The target is a thioesterase from Actinomycetota, an enzyme of the kind that hydrolyses thioester bonds, and the binder is a nanobody of 122 residues.

Target sequence, possibly a single domain: MTEPQPTVADATTLESALTQLSLAEVSPILNQGFCESIQLDYLELTGDRVVARWDVGAHLYQPAGIVNGGVYCTVIETVISTGGTVWIGDRGHVVGVNNNTDFLRAVRTGTLTVTATPVHRGRTQQLWQAEIRDEQDRLVSRGQVRLANIEHTEQLAKG

Starting nanobody: QVQLVESGGGLVQAGGSLRLSCAASGSISDFFVTGWYRQAPGKQRELVAVIILGKIPLYADSVEGRSTISSDNAKNTVYLQLSSLKPEDTAVYYCNANTLSRRFFRLDDSYWGQGTQVTVSS

The predicted pose of the binder on its target:
């Protein structure tokens, strides 16, 4: 007997169907808005680790023909915020409060990979770090983002 | 306050086609996922098709291959095209729209239309 694939056939609720989406299906959803220009392809997405990649093109350049440093800030912010959101789960949501990103190597072509991992997670804050590497595994950029945890009212009242 | 109004239902012969419309009183782009459910007499309401962010459709197996969901943000309307209709498709079809919670992939507010009857004669 063949189980139905992640369509809506067996789902009695929409949320159940959404949890069955693959990362390939989730990536376009997460790219809505500012990240539409970047088009991240999420390869791993958990509350403990986020890995994504994207292709570099001229639309991401600063005027000198290399990737704008702001792209690295945006990518690091986005993947860390997503990882922190997954980690906090039903307890609340997160907002970014600081981003410190270094730009270490000029890039014009190829595919870049970001890897984000937590440094510290507590009741009110999370600190994550991320590294961006090229196809030769050279460090292109690195950064840290601090997130504020905005928890569900019932949890806050207990504190 | 959001209102959803369905239209396009009616009587159709088996093998025919129908286009259902759901007009929203607010901006349809404010919803994370919109779509269609149906309920046949004596049965539970079931999901038919949804569109996520106006881009990503998901279909129930019962209509996959014979339905197309789309959205038109300028008209604040979501459409469901049904083809190769069968008597089993006879139901009241309901429009549904949901906002996204700040919690990952959780839904927040949910809005429903009044329904439009689709009857497929054999």
């Amino acid at each position: 007997m063949t189980e139905p694939q992640p369509t809506v056939a067996d789902a009695t609720t929409l949320e159940s169907a959404l949890t069955q989406l693959s990362l390939a299906e989730v990536s376009p959803i997460l790219n809505q808005g500012f990240c539409e220009s970047i088009q991240l392809d999420y390869l791993e997405l958990t509350g403990d680790r986020v890995v994504a990649r994207w292709d570099v093109g001229a639309h991401l350049y600063q005027p000198a023909g290399i990737v704008n440093g702001g792209v690295y800030c945006t990518v690091i912010e986005t993947v860390i915020s997503t990882g922190g959101t997954v980690w906090i789960g039903d307890r609340g949501h997160v907002v970014g409060v600081n981003n410190n990103t270094d730009f270490l190597r000029a890039v014009r072509t190829g595919t870049l990979t970001v890897t984000a991992t937590p440094v510290h997670r507590g009741r009110t804050q999370q600190l994550w770090q991320a590294e961006i590497r090229d196809e030769q595994d050279r460090l292109v950029s690195r950064g840290q983002v601090r997130l504020a945890n905005i928890e569900h009212t019932e949890q806050l009242a207990k504190g | 306050q959001v209102q959803l109004v369905e239209s396009g239902g009616g009587l159709v012969q088996a093998g025919g086609s129908l286009r259902l419309s759901c007009a929203a009183s607010g901006s349809i782009s404010d919803f994370f996922v919109t779509g269609w459910y149906r309920q046949a007499p004596g049965k539970q309401r079931e999901l038919v098709a949804v569109i996520i962010l106006g881009k990503i459709p998901l279909y129930a197996d019962s209509v996959e291959g014979r339905s197309t969901i789309s959205s038109d943000n300028a008209k604040n309307t979501v459409y469901l095209q049904l083809s190769s209709l069968k008597p089993e498709d006879t139901a009241v079809y309901y429009c549904n729209a949901n906002t996204l919670s700040r919690r990952f992939f959780r839904l927040d507010d949910s809005y429903w239309g009044q329904g439009t009857q689709v009857t497929v004669s054999s």

The site spans helices and loops from target V8 to E36, strand residue L45, the stretch from T82 to H93, and H152. Numbering is sequential along each chain and follows no antibody scheme. All structures and effects come from comparing computed models, and none is measured. Every replacement is made in the binder, on the best design so far, called the template.

Problem. What does V33L/L58S, in CDR1 and CDR2, do to the starting nanobody?

Solution. Predicted binding is reduced. Neither design has a reliably placed complex, so the comparison is uncertain and contacts cannot explain it. The starting sequence remains the template.

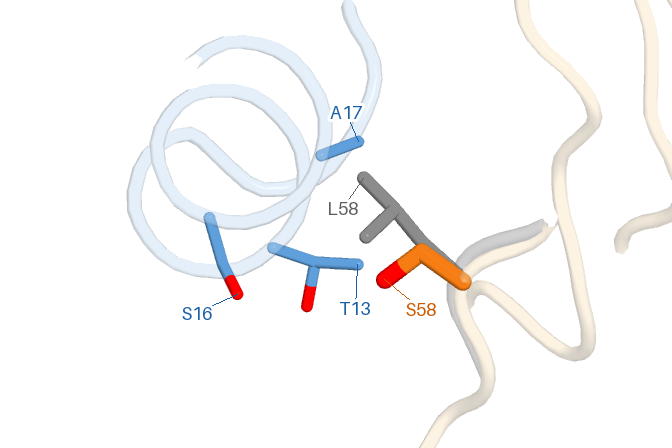
L58S near target T13, S16 and A17, with the old binder laid onto the new pose; in all close-ups, old side chains are gray, new ones orange and target residues blue. Dashes in these pictures mark polar contacts in a single prediction; the text counts only contacts that most of the models share.

Problem. How does I56V/L58K/S101G/F105L, across CDR2 and CDR3, compare?

Solution. Predicted affinity increases, and a credible pose appears. Binder K58 forms a salt bridge with target E25 and lies against L21. Binder V56 also meets E25, L105 rests on target I29, and G101 makes no lasting contact. The charge pair plausibly helps fix the orientation, though the four replacements share the credit. This mutant becomes the template.

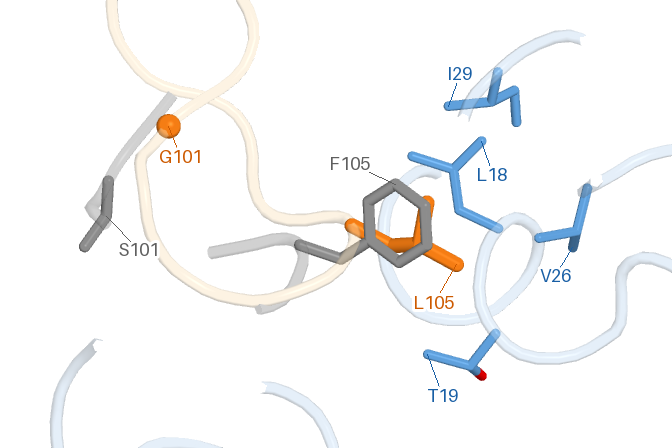
F105L and S101G, with target L18, T19, V26 and I29.

Problem. Does V33A/F104L, shrinking a side chain in each of CDR1 and CDR3, help or hurt?

Solution. It is expected to hurt, and the pose becomes uncertain. In the template, which is kept, V33 contacts target L14 and L18, while F104 sits against target L45, T85 and V86. Trimming both may leave too little nonpolar contact to hold this design in place.

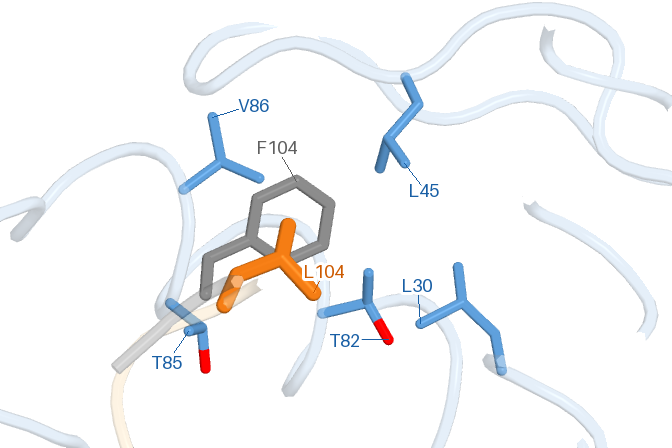
F104L, with target L30, L45, T82, T85 and V86.

Problem. What follows from L53S/R102P, in CDR2 and CDR3?

Solution. Predicted binding is improved. Binder L53 lies against target I29 and Q32; serine keeps the I29 contact and hydrogen bonds to Q32, which a leucine side chain cannot do. Proline retains the contact of R102 with target H93, adds H152 and may stiffen the loop. Binder K55 also gains target P28, and V56 gains I29. Both replacements enter the template.

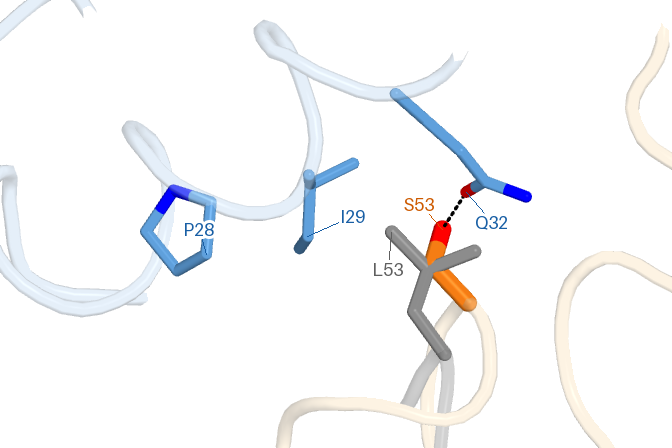
L53S, with target P28, I29 and Q32.

Problem. How does F32E/K58H/R103H/L107I, spread over all three CDRs, fare?

Solution. Predicted affinity decreases sharply, with no dependable pose, and the template stands. Binder F32 contacts target L18 and I29, a poor setting for a charged glutamate. Histidine, shorter and mostly neutral, is unlikely to reproduce the K58 bridge to target E25. Also at stake are the contacts of R103 with target D90 and H152, and of L107 with target L14, E15 and L18. No single cause can be isolated.

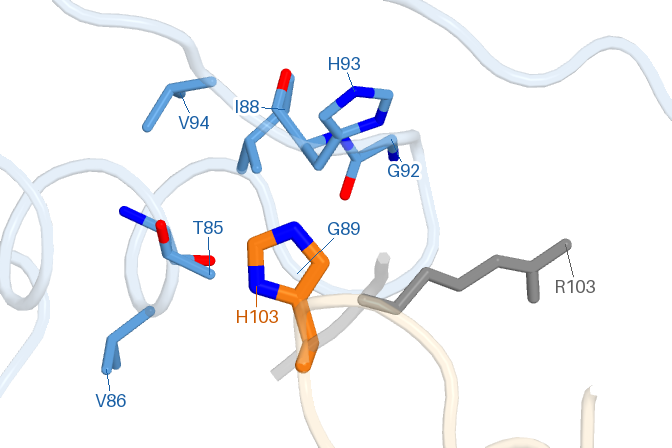
R103H laid onto the earlier pose, with target T85, V86, I88, G89, G92, H93 and V94.

Problem. What is the effect of F32I/V33F/F104L/L107K, in CDR1 and CDR3?

Solution. Predicted binding is greatly reduced, and the model cannot place the mutant with confidence. In the template, binder F32, V33 and L107 together cover target L14, L18 and I29, while F104 covers T85 and V86. Reshaping this nonpolar face while bringing a lysine charge near the target leucines probably spoils the fit. The template is retained.

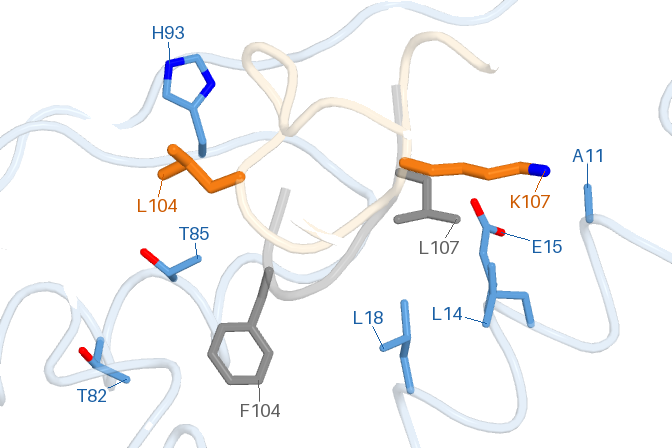
F104L and L107K laid onto the earlier pose, with target A11, L14, E15, L18, T82, T85 and H93.

Problem. What happens with S53M/K55F in CDR2 together with L105F in CDR3, written S53M/K55F/L105F?

Solution. The combination is expected to hurt badly, and no trustworthy pose remains. Methionine lacks the hydroxyl that lets S53 bond to target Q32. Binder K55 rests on target P28, and L105 only grazes target L18, L21 and I29, so added bulk might crowd the surface around I29. None of the three is adopted.

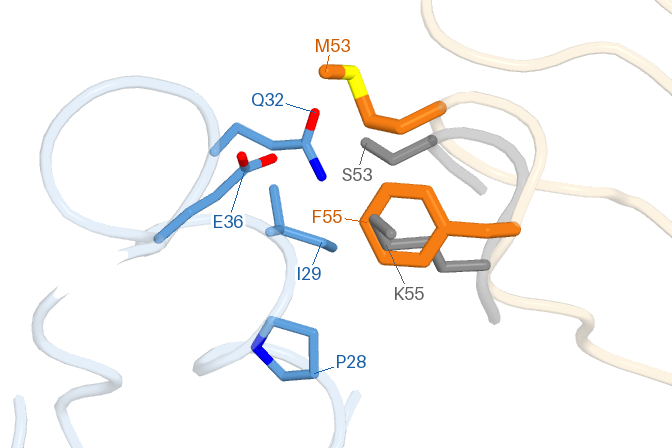
S53M and K55F, with target P28, I29, Q32 and E36.

Problem. How does S29N/F104I, in CDR1 and CDR3, affect the complex?

Solution. Predicted affinity decreases steeply and the placement becomes unreliable. Binder S29 merely brushes target Q32, whereas F104 sits against target T85 and V86. Isoleucine branches close to the backbone and may fit poorly where the ring lies, although S29N could also contribute. The template stays.

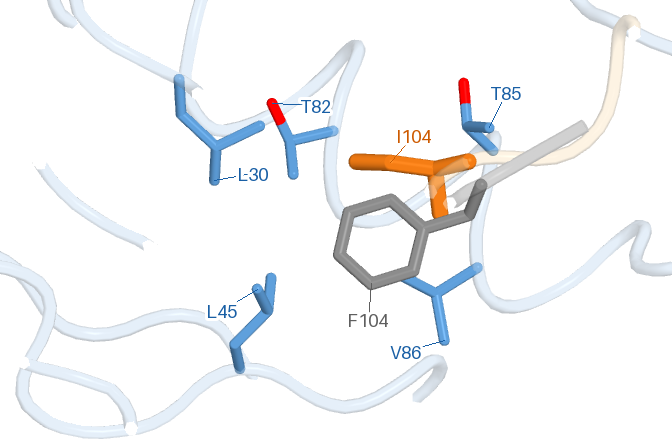
F104I, with target L30, L45, T82, T85 and V86.

Problem. What does the CDR2 pair I52L/K58Y do?

Solution. Predicted binding is reduced. Binder I52 reaches target L18, L21 and I29, but leucine reaches only L18. Tyrosine at 58 meets target A17 and gives up the E25 salt bridge. Binder Y37, K55 and V56 also lose contacts, including that of V56 with target E25. Both shape and charge seem to matter in this loop, and the mutant is set aside.

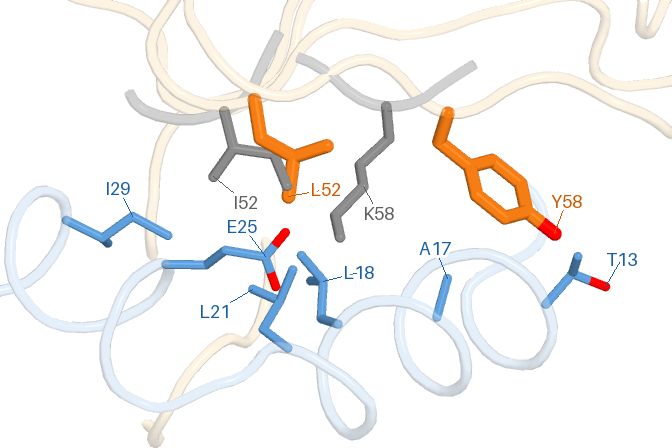
I52L and K58Y, with target T13, A17, L18, L21, E25 and I29.

Problem. Is V33A/P57T/D108G, with a replacement in each CDR, expected to help or hurt?

Solution. It is expected to help, and becomes the template. Alanine touches target L14 more lightly than valine, and positions 57 and 108 have no persistent contact before or after. The pose shifts, however: binder F104 gains target T82 and L105 gains V26, while Y37 leaves target D10. The benefit may come from reseating CDR3. V33A, earlier part of a rejected pair, is evidently acceptable in this company.

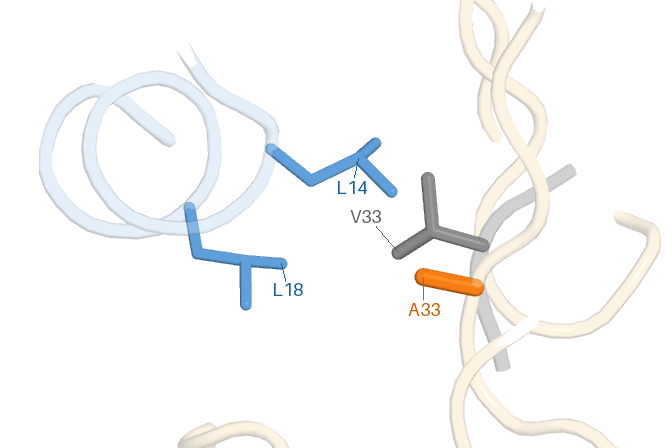
V33A, with target L14 and L18.

Problem. What results from G35L/K58R, in CDR1 and CDR2?

Solution. Predicted affinity decreases. Leucine makes fuller contact with target L14 than glycine does, and arginine keeps the E25 bridge but loses the lysine's contacts with target V8 and L21. The pose moves, bringing binder Y37 and Y94 onto target D10 and P4 while separating binder V50, I52 and V56 from target L14, L21 and I29, respectively. Keeping the charge apparently cannot offset the disturbed CDR2 packing, and the template is kept.

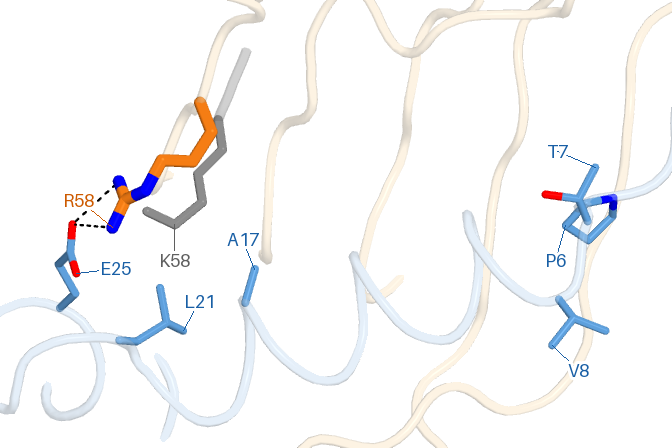
K58R, with target P6, T7, V8, A17, L21 and E25.

Problem. How does Y59G/F104R, in CDR2 and CDR3, perform?

Solution. Predicted binding is severely reduced, with no convincing pose. Binder F104 occupies a largely nonpolar pocket of target L30, L45, T82, T85 and V86, where burying arginine is likely to be costly. Binder Y59 shares a backbone hydrogen bond with target V8, which glycine could still form but might loosen through its flexibility. The template does not change.

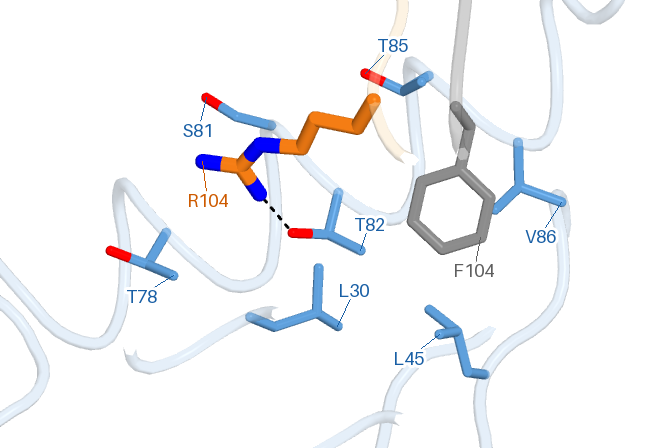
F104R, with target L30, L45, T78, S81, T82, T85 and V86.

Problem. What does replacing two CDR3 arginines, R103G/R106S, do?

Solution. Predicted affinity increases, and the mutant takes over as template. Binder R103 gives up a salt bridge with target D90, leaving glycine to skim G89 and D90. Position 106 trades faint contacts with target E15 and D90 for a faint one with L18. Binder L47 gains target T12, and K55 gains I29. Smaller residues may let the loop settle, but the local contacts do not explain the gain.

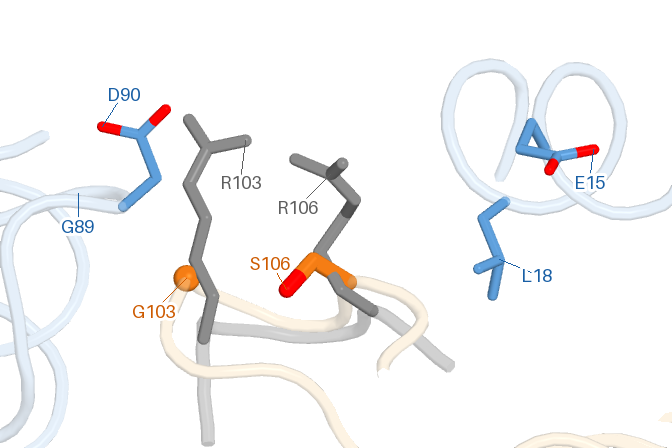
R103G and R106S, with target E15, L18, G89 and D90.

Problem. What comes of I52N/S53V/Y59L/N96M, in CDR2 and CDR3?

Solution. These replacements are expected to hurt greatly, and the pose is no longer dependable. Asparagine puts a polar group where I52 meets target L18 and L21, and valine removes the hydroxyl with which S53 bonds to target Q32. These are likelier causes than changing Y59, now without steady contact, or N96, which only grazes target L14. The template holds.

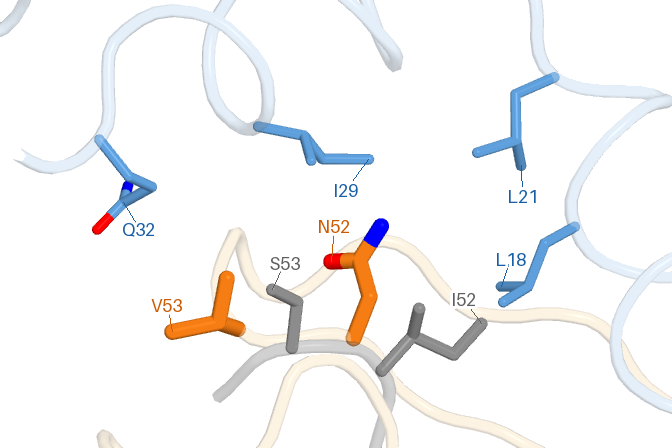
I52N and S53V, with target L18, L21, I29 and Q32.

Problem. How does V50S/F104L, in CDR2 and CDR3, compare with the template?

Solution. Predicted binding is essentially unchanged, so the template stays. Serine weakens the contact of V50 with target L14, while leucine keeps the pocket contacts of F104 except target L30. Binder Y37 and L47 gain target T13 and L14, perhaps compensating, and K55 loses target I29. Leucine can thus serve at 104 here, so the earlier losses involving F104L may depend on its companions or on the template.

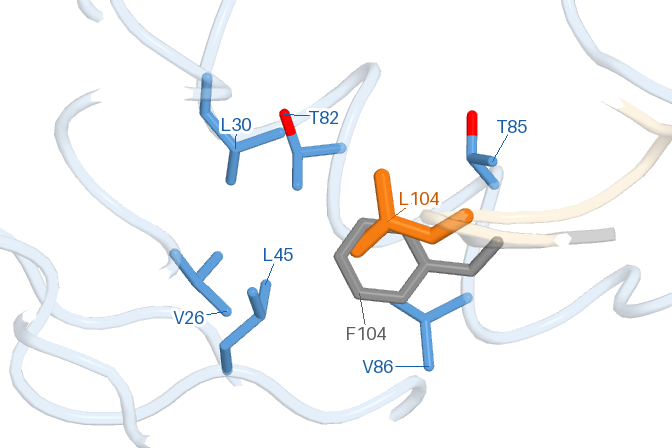
F104L, with target V26, L30, L45, T82, T85 and V86.

The best design overall is the R103G/R106S mutant, which also carries V33A/L53S/I56V/P57T/L58K/S101G/R102P/F105L/D108G. Its predicted binding is far better than that of the start, and its interface is modelled with confidence.

Final sequence: QVQLVESGGGLVQAGGSLRLSCAASGSISDFFATGWYRQAPGKQRELVAVIISGKVTKYADSVEGRSTISSDNAKNTVYLQLSSLKPEDTAVYYCNANTLGPGFLSLGDSYWGQGTQVTVSS

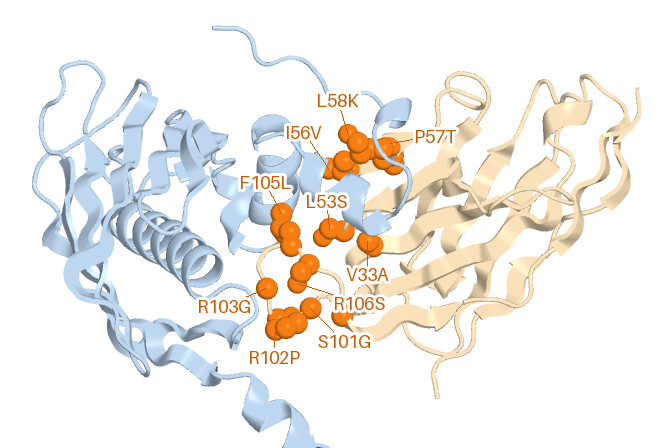
The whole final complex, with the target pale blue, the binder pale orange and side chains that differ from the start as orange spheres.

The predictions favor a mostly nonpolar binding face with a few well-placed polar groups. Binder F32, A33, V50, I52 and L107 cover target L14, L18 and L21, with V56 and L105 extending the patch to I29 and V26. Position 104 needs a hydrophobic side chain for the pocket around target L45, T85 and V86: phenylalanine reaches most of it, and leucine is tolerated in one setting. The preferred polar residues are lysine at 58, pairing with target E25, and serine at 53, bonding to target Q32. Framework Y37 and D61 add hydrogen bonds to the backbone of target L14 and A9, while small residues suffice at binder 103 and 106.

The models argue against charges at binder 32, 104 and 107, replacing I52, adding bulk at 35 or 53, and losing the bridge to target E25. Because every mutant combines replacements, these preferences are inferences from groups of changes.